Tuning a minibinder against a Salinicoccus SnoaL-like protein

The target is a SnoaL-like domain-containing protein from Salinicoccus, possibly just one domain of it: MTDPVSRKKIEVFFATYENQFNSALKGKADFGRIAELYAGAFIAADPAGVMTGENNEEFQVNMAKGYEYYRSIGTVRMECEGVEITELGDVHAVAHVMWNAVCIKDGEEVSIPFENHYLMHLKDEGPVVFGWVAGDEAALLKENGII

The starting design is a helical minibinder of 67 residues: SKEELVAEIYRLLDEIEAEATDPVALVHAGYIEARLGGKSMIESAADSYLRKLIEEAEELLARVRAQ

Predicted complex (target, then binder):
Amino acid sequence: MTDPVSRKKIEVFFATYENQFNSALKGKADFGRIAELYAGAFIAADPAGVMTGENNEEFQVNMAKGYEYYRSIGTVRMECEGVEITELGDVHAVAHVMWNAVCIKDGEEVSIPFENHYLMHLKDEGPVVFGWVAGDEAALLKENGII
Amino acid sequence: SKEELVAEIYRLLDEIEAEATDPVALVHAGYIEARLGGKSMIESAADSYLRKLIEEAEELLARVRAQ
């Protein structure tokens, strides 16, 4: 049974995530606000494996390198197309987020849909991400001719 | 070992940084390093993840040398 208040909080969270990502793509990253999207420690996974990380200054430096990379390959915006929620007890959920990355390649927009799955902790202060499962980013970019 | 895989990543990144003339290649090298992360990420990472970074760095170096 999905709690409508919790669903709304997660939806608002990903609208904020989207806005912060797009501001960062434009060179206007607010790392204080971006850091508030994540728990103090997190799990990162993709098809190559699983690892852990910490929400610290080094993480912010590494995110900045990621935004610079996405700009360098032509990414102009990231769009949240939808969120599906799987509840895990009262205070956790998995958010299945459908993203669309829009890149410029040879003067033309290329839309690249993909899904990420986020482990959410529904704190009193608001949701945070404590982990995610992503796809093979390099393969996706190659399949779409971006790299 | 993980130490060997990490050392290979840094060796490849050093070669890219020494040989690249294209700023985009240097940005890509920085992104590979960022995904290697810090101590916690390295110690927890599967060998397959580190080998993926090696493969990406090898491909980037090959492109740099073909310029």
């Amino acid at each position: 049974m999905t709690d409508p208040v919790s669903r709304k909080k997660i939806e608002v969270f990903f609208a904020t995530y989207e806005n912060q990502f797009n501001s960062a793509l434009k060179g206007k990253a607010d790392f204080g606000r971006i850091a508030e999207l994540y728990a103090g420690a997190f799990i990162a996974a993709d098809p190559a494996g699983v690892m852990t990380g910490e929400n610290n200054e080094e993480f912010q430096v590494n995110m900045a390198k990621g935004y610079e990379y996405y700009r360098s390959i032509g990414t102009v915006r990231m769009e949240c197309e939808g969120v599906e929620i799987t509840e895990l007890g009262d205070v956790h959920a998995v958010a299945h987020v459908m993203w669309n990355a829009v890149c410029i390649k040879d003067g033309e927009e290329v839309s690249i849909p993909f899904e990420n799955h986020y482990l959410m902790h529904l704190k009193d202060e608001g949701p945070v991400v404590f982990g995610w499962v992503a796809g093979d980013e390099a393969a996706l970019l190659k399949e779409n001719g971006i790299i | 070992s993980k130490e060997e895989l990490v050392a290979e990543i840094y060796r490849l990144l050093d070669e890219i940084e020494a040989e690249a003339t294209d700023p985009v290649a240097l940005v890509h090298a920085g992104y590979i390093e960022a995904r290697l992360g810090g101590k916690s990420m390295i110690e927890s990472a599967a060998d397959s993840y580190l080998r993926k970074l090696i493969e990406e760095a090898e491909e980037l170096l090959a492109r740099v040398r073909a310029q």

The site has a helical part and a strand part. Binder helix 2 lies against the target's helical residues Asn62, Lys65, Gly66, Glu68, Tyr69, Tyr70, Ser72 and Glu137. Binder helices 3 and 4 meet the target's stretch from Asp46 to Gly53, mostly strand with a loop at Ala48, and helix 4 also reaches target Lys142.

All structures and effects on binding described here are computed predictions, with no laboratory measurement behind them. Each round mutates the binder and compares it with the baseline, the best design up to that point.

Round 1. The predicted effect of E33D/A46P is positive. In helix 2, the shorter Asp33 keeps the salt bridge that Glu33 makes with target Lys65. Ala46, in a binder loop, only grazes target Ala48, Gly49 and Val50, whereas Pro46 packs against Gly49. Proline restricts the backbone and may hold this loop in a useful shape, though the two mutations are not tested apart. Binder Ala34 loses its backbone hydrogen bond to target Asn62, but the pair is still carried forward as the baseline.

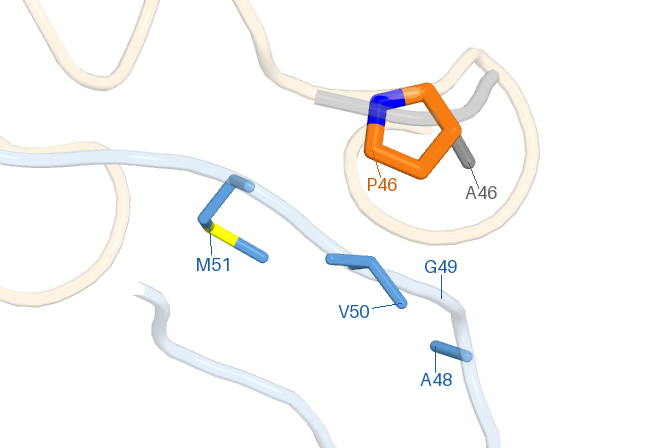
A46P beside target Ala48, Gly49, Val50 and Met51, with the old side chain in gray, the new one in orange and target residues in blue. The close-ups each come from a single predicted structure, whose polar contacts are dashed; a bond that most other predictions lack is treated as absent in the text.

Round 2. S44Y is expected to reduce affinity sharply. Ser44, in binder helix 3, packs against target Met51 and Thr52 and hydrogen-bonds to both the backbone and side chain of Thr52. Tyr44 loses those bonds and merely brushes Val50 and Thr52. Tyrosine also has a hydroxyl, but it sits at the end of a large ring, probably too far out to serve here.

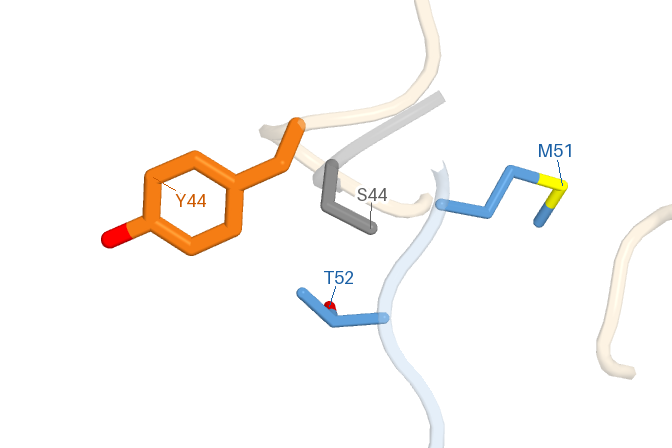
S44Y with target Met51 and Thr52.

Round 3. A34L has a strongly negative predicted effect. Ala34, in helix 2, rests on target Asn62 and Lys65, while Leu34 contacts Lys65, Gly66 and Tyr69. Binder His28 picks up target Ile147, but binder Val27 leaves target Glu68, and the salt bridges from binder Asp33 to Lys65 and binder Lys52 to Asp46 break. Losses this far apart suggest that the larger side chain disturbs how the whole binder sits.

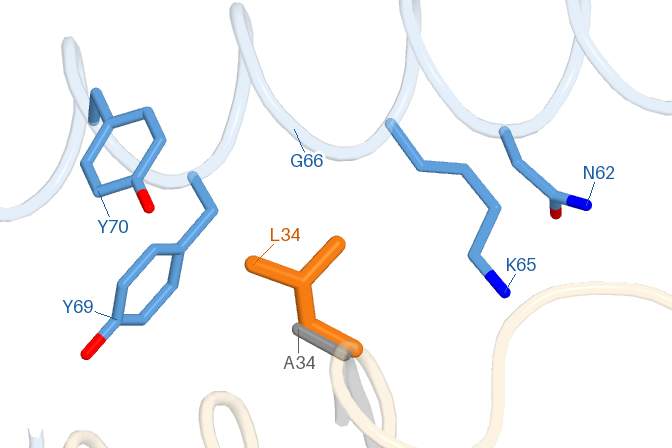
A34L with target Asn62, Lys65, Gly66, Tyr69 and Tyr70, the old binder overlaid on the new pose.

Round 4. S44T leaves predicted affinity essentially unchanged. Threonine holds its hydroxyl as close to the backbone as serine does, and it keeps the hydrogen bonds to target Thr52 and the packing on Met51. Packing against Thr52 drops away, and a new salt bridge from binder Lys52 to target Asp136 brings no evident benefit. The baseline keeps Ser44.

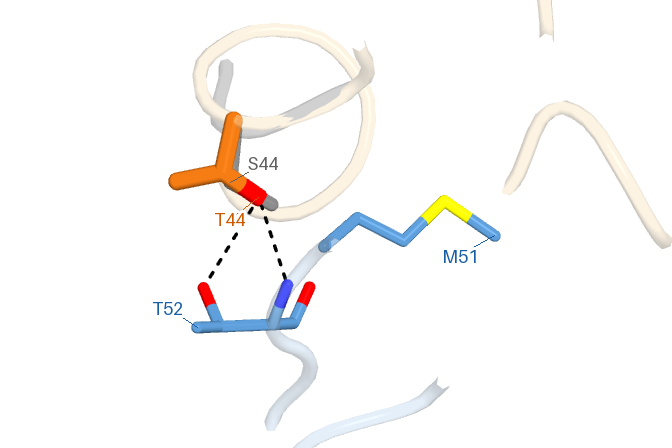
S44T next to target Met51 and Thr52.

Round 5. For S44A/Y49Q, the predicted effect is severely negative. The model cannot place this binder with confidence, so there are no new contacts to read. Alanine lacks the hydroxyl that bonds to target Thr52, and glutamine lacks the ring that Tyr49, in helix 4, lays on target Ala48 and Met51. Either loss, or both, could be responsible.

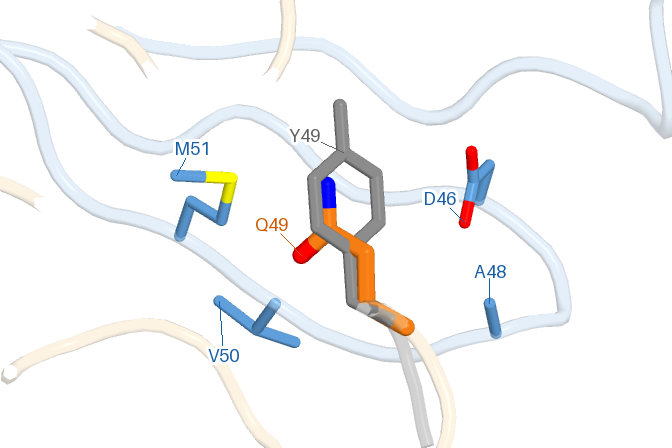
Y49Q with target Asp46, Ala48, Val50 and Met51.

Round 6. K39A/S44T is predicted to be about neutral, and the baseline stands. Position 39 in helix 3 only skims target Glu58, whether it is lysine or alanine, and Thr44 again preserves the hydrogen bonds to target Thr52. Since S44T alone is also neutral, the charge of Lys39 seems to contribute little.

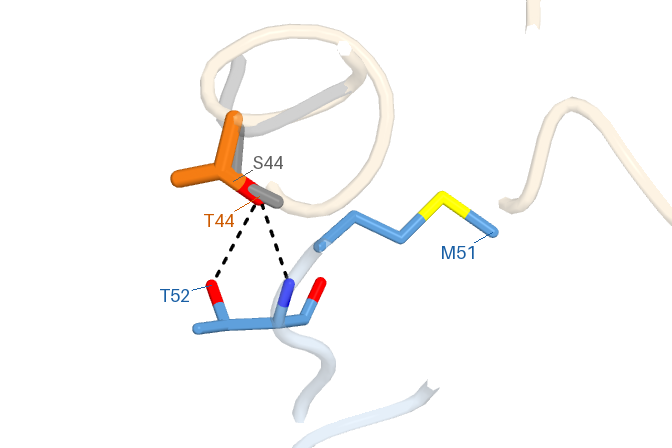
S44T, from the K39A/S44T pair, with target Met51 and Thr52.

Round 7. A large drop in affinity is expected from Y31K/E59S. Tyr31, in helix 2, packs on target Gly66, Tyr69 and Glu137 and hydrogen-bonds to Tyr70 and Glu137. Lys31 retains only the Tyr69 contact, and despite its charge forms no salt bridge with Glu137. In helix 4, Ser59 gives up the salt bridge from Glu59 to target Lys142, and binder Lys52 also parts from target Asp46. This round cannot divide the cost between the two mutations.

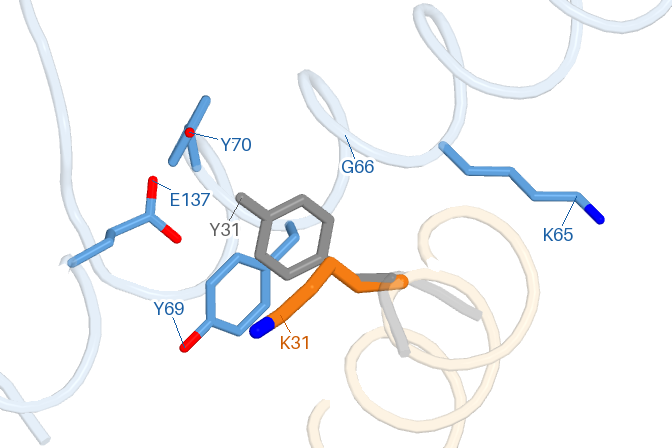
Y31K among target Lys65, Gly66, Tyr69, Tyr70 and Glu137.

Round 8. Y31N, on its own, is expected to reduce affinity greatly. Like lysine, asparagine keeps only the contact with target Tyr69. It can form hydrogen bonds, but is probably too short to reach Tyr70 and Glu137. The position appears to need tyrosine's combination of a broad ring and a distant hydroxyl.

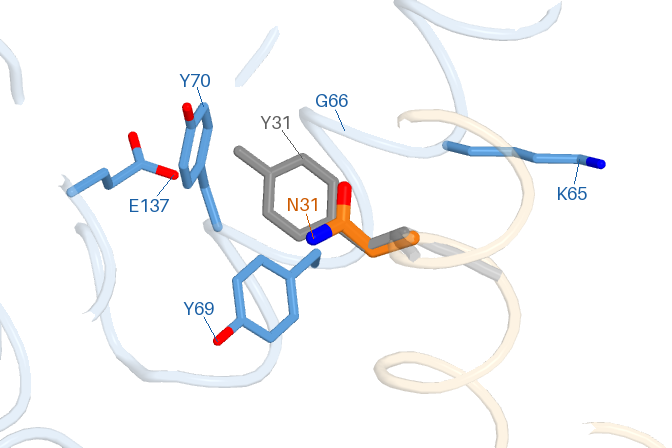
Y31N among target Lys65, Gly66, Tyr69, Tyr70 and Glu137.

Round 9. The predicted effect of G37M/S40G is strongly negative. Gly37, in a binder loop, hardly meets target Asn62, while Met37 packs on Met51. In helix 3, Ser40's packing on target Glu54 gives way to a hydrogen bond from the Gly40 backbone to Glu58. The binder shifts: its Val24 and His28 meet target Ile147 and its Tyr31 bonds to the backbone of Ala138, but its Val27 leaves Glu68, Tyr69 and Ser72. The new contacts apparently do not make up for the original fit.

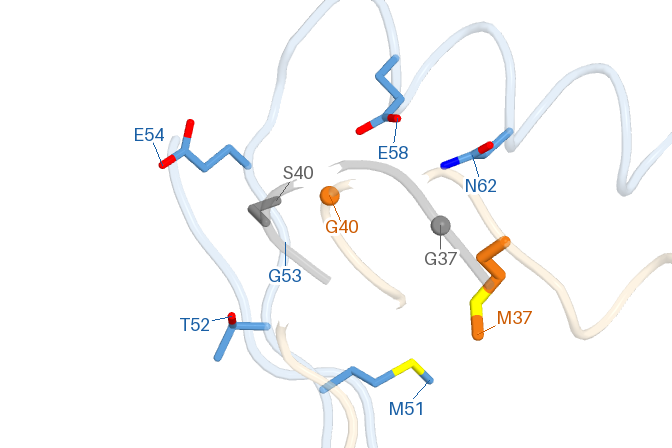
G37M/S40G with target Met51, Thr52, Gly53, Glu54, Glu58 and Asn62.

Round 10. R35M is expected to enhance affinity, and it joins the baseline. Neither arginine nor methionine at this helix 2 position makes a lasting contact with the target. Nearby, however, binder Ser40 gains hydrogen bonds to the backbone and side chain of target Thr52. The benefit is presumably indirect, perhaps through a small adjustment in how helix 3 sits.

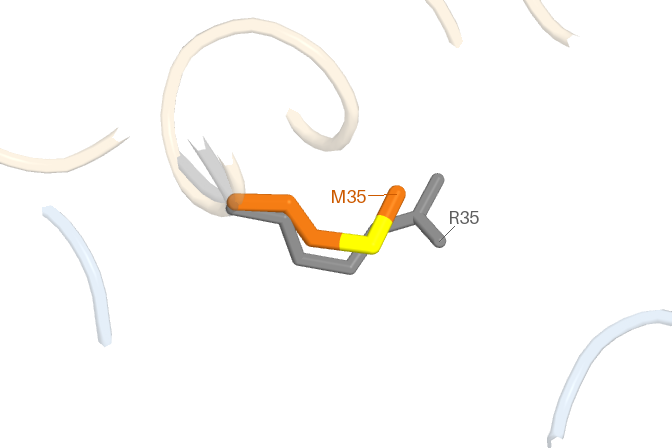
R35M, with no target residue near enough to be drawn.

Round 11. D33W/S48H carries a heavily negative predicted effect. Trp33 lies against target Lys65 but cannot replace aspartate's salt bridge. In helix 4, His48 packs on target Ala48, where Ser48 hydrogen-bonds to its backbone, and binder Tyr49 loses its own backbone bond to Ala48. Binder Ala45 gains packing on target Met51. Both mutations trade a polar interaction for bulk, a plausible reason for the decline.

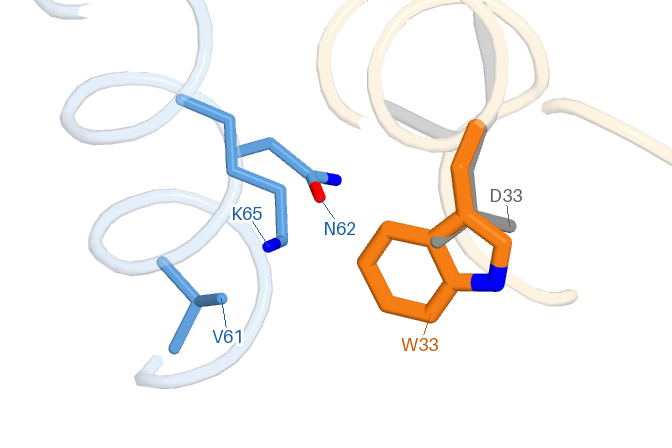
D33W with target Val61, Asn62 and Lys65.

Round 12. With H28R/P46D, affinity is expected to fall steeply. Arg28, in helix 2, packs on target Tyr69 as histidine does. Asp46 in the binder loop keeps proline's contact with target Gly49, loses the one with Met51 and adds hydrogen bonds to the Val50 backbone. Meanwhile binder Met41 gains packing on target Gly53, but it and Ser40 lose their hydrogen bonds to Thr52. The bonds to Thr52 may be worth more than those to Val50, though Arg28 could also share the blame.

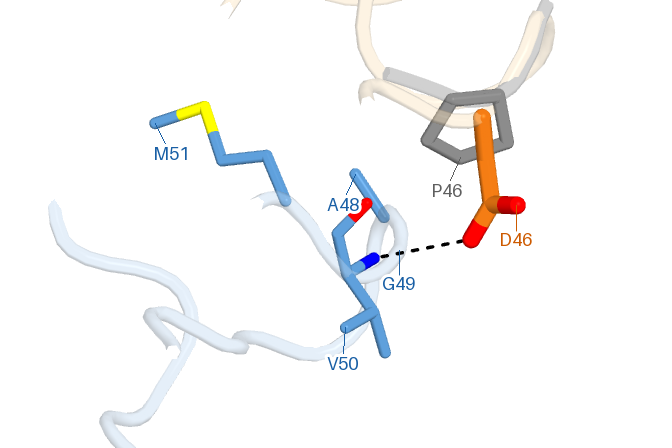
P46D beside target Ala48, Gly49, Val50 and Met51.

Round 13. G37A/M41L is expected to reduce affinity by a wide margin. Ala37 packs on target Glu58, which glycine only grazes. Leu41, in helix 3, keeps methionine's contact with target Met51 but not its backbone bond to Thr52. Despite gains elsewhere, binder Ser40 loses Glu54 and its bond to the Thr52 backbone, and Pro46 leaves Met51. The loop may need glycine's flexibility, or branched leucine may fit poorly against the strand.

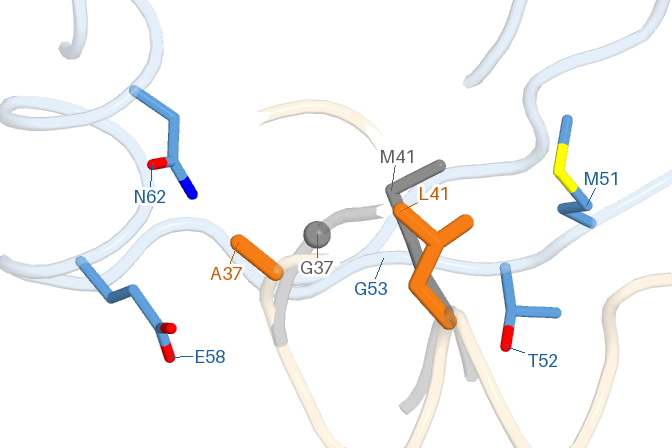
G37A/M41L with target Met51, Thr52, Gly53, Glu58 and Asn62.

Round 14. On the baseline containing Met35, S44T again has no appreciable predicted effect. Thr44 reproduces serine's packing on target Met51 and Thr52 and its hydrogen bonds to Thr52, although binder Pro46 loses touch with Met51. The extra methyl group seems tolerated without helping, so Ser44 stays.

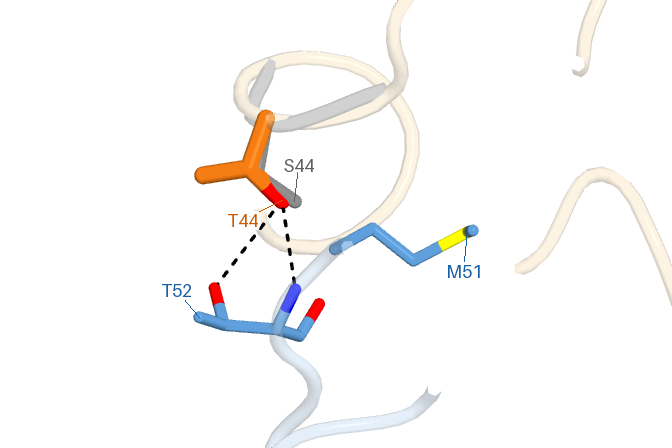
S44T in the Met35 background, with target Met51 and Thr52.

Round 15. V27A/D47P has a positive predicted effect and becomes the baseline. Val27, in helix 2, packs on target Glu68, Tyr69 and Ser72. Ala27 keeps only Glu68, while binder Val24 takes up Ser72. Position 47 has no steady target contact before or after, so the contacts do not readily explain the gain. Proline may steady the start of helix 4, but its share cannot be separated from that of Ala27.

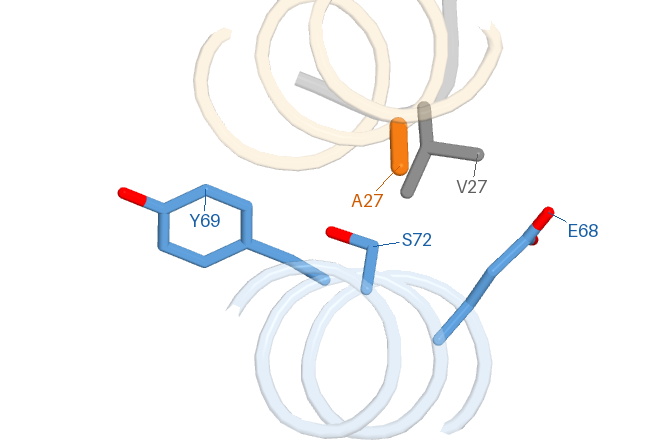
V27A with target Glu68, Tyr69 and Ser72.

Round 16. The predicted effect of Y31M/A45Y is severely negative, and no reliable binding arrangement emerges. Methionine lacks the ring with which Tyr31 packs on target Gly66, Tyr69, Tyr70 and Glu137, and the hydroxyl that bonds to the latter two. Tyr45 adds bulk to a binder loop where alanine only skims target Met51. Losing Tyr31 is a likely cause, given round 8, but Tyr45 may contribute.

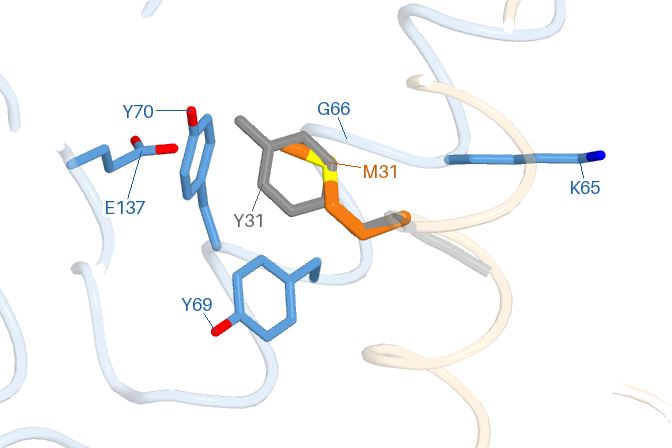
Y31M among target Lys65, Gly66, Tyr69, Tyr70 and Glu137.

The best design is the baseline from round 15, which carries V27A/E33D/R35M/A46P/D47P. Its interface is modelled with confidence, and its predicted affinity is far above that of the starting design: SKEELVAEIYRLLDEIEAEATDPVALAHAGYIDAMLGGKSMIESAPPSYLRKLIEEAEELLARVRAQ

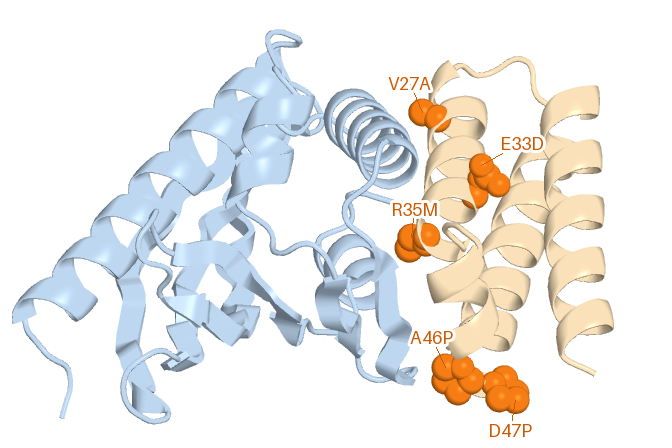
The whole final complex, with the target in pale blue, the binder in pale orange and side chains that differ from the start as orange spheres.

Against the target's helices, the predictions favor a tyrosine at binder position 31, packing by Gly66 and Tyr69 and bonding to Tyr70 and Glu137. They also favor a small residue at 34, and the best design pairs an acidic residue at 33 with target Lys65.

Against the strand, they favor serine or threonine at binder position 44, which joins Ser40 and the Met41 backbone in bonding to target Thr52. Binder Met41, Pro46 and Tyr49 cover target Met51, Ser48 and Tyr49 bond to the Ala48 backbone, and Lys52 and Glu59 pair with target Asp46 and Lys142. Away from the contact surface, Met35 helps, and Pro47 is favored together with Ala27.

The predictions argue against bulky residues at 34 or 44 and against replacing Tyr31. They also caution against replacing Gly37, although that evidence comes only from paired mutations. Throughout, new contacts tend not to pay when they cost the hydrogen bonds to target Thr52 and Ala48 or the established salt bridges.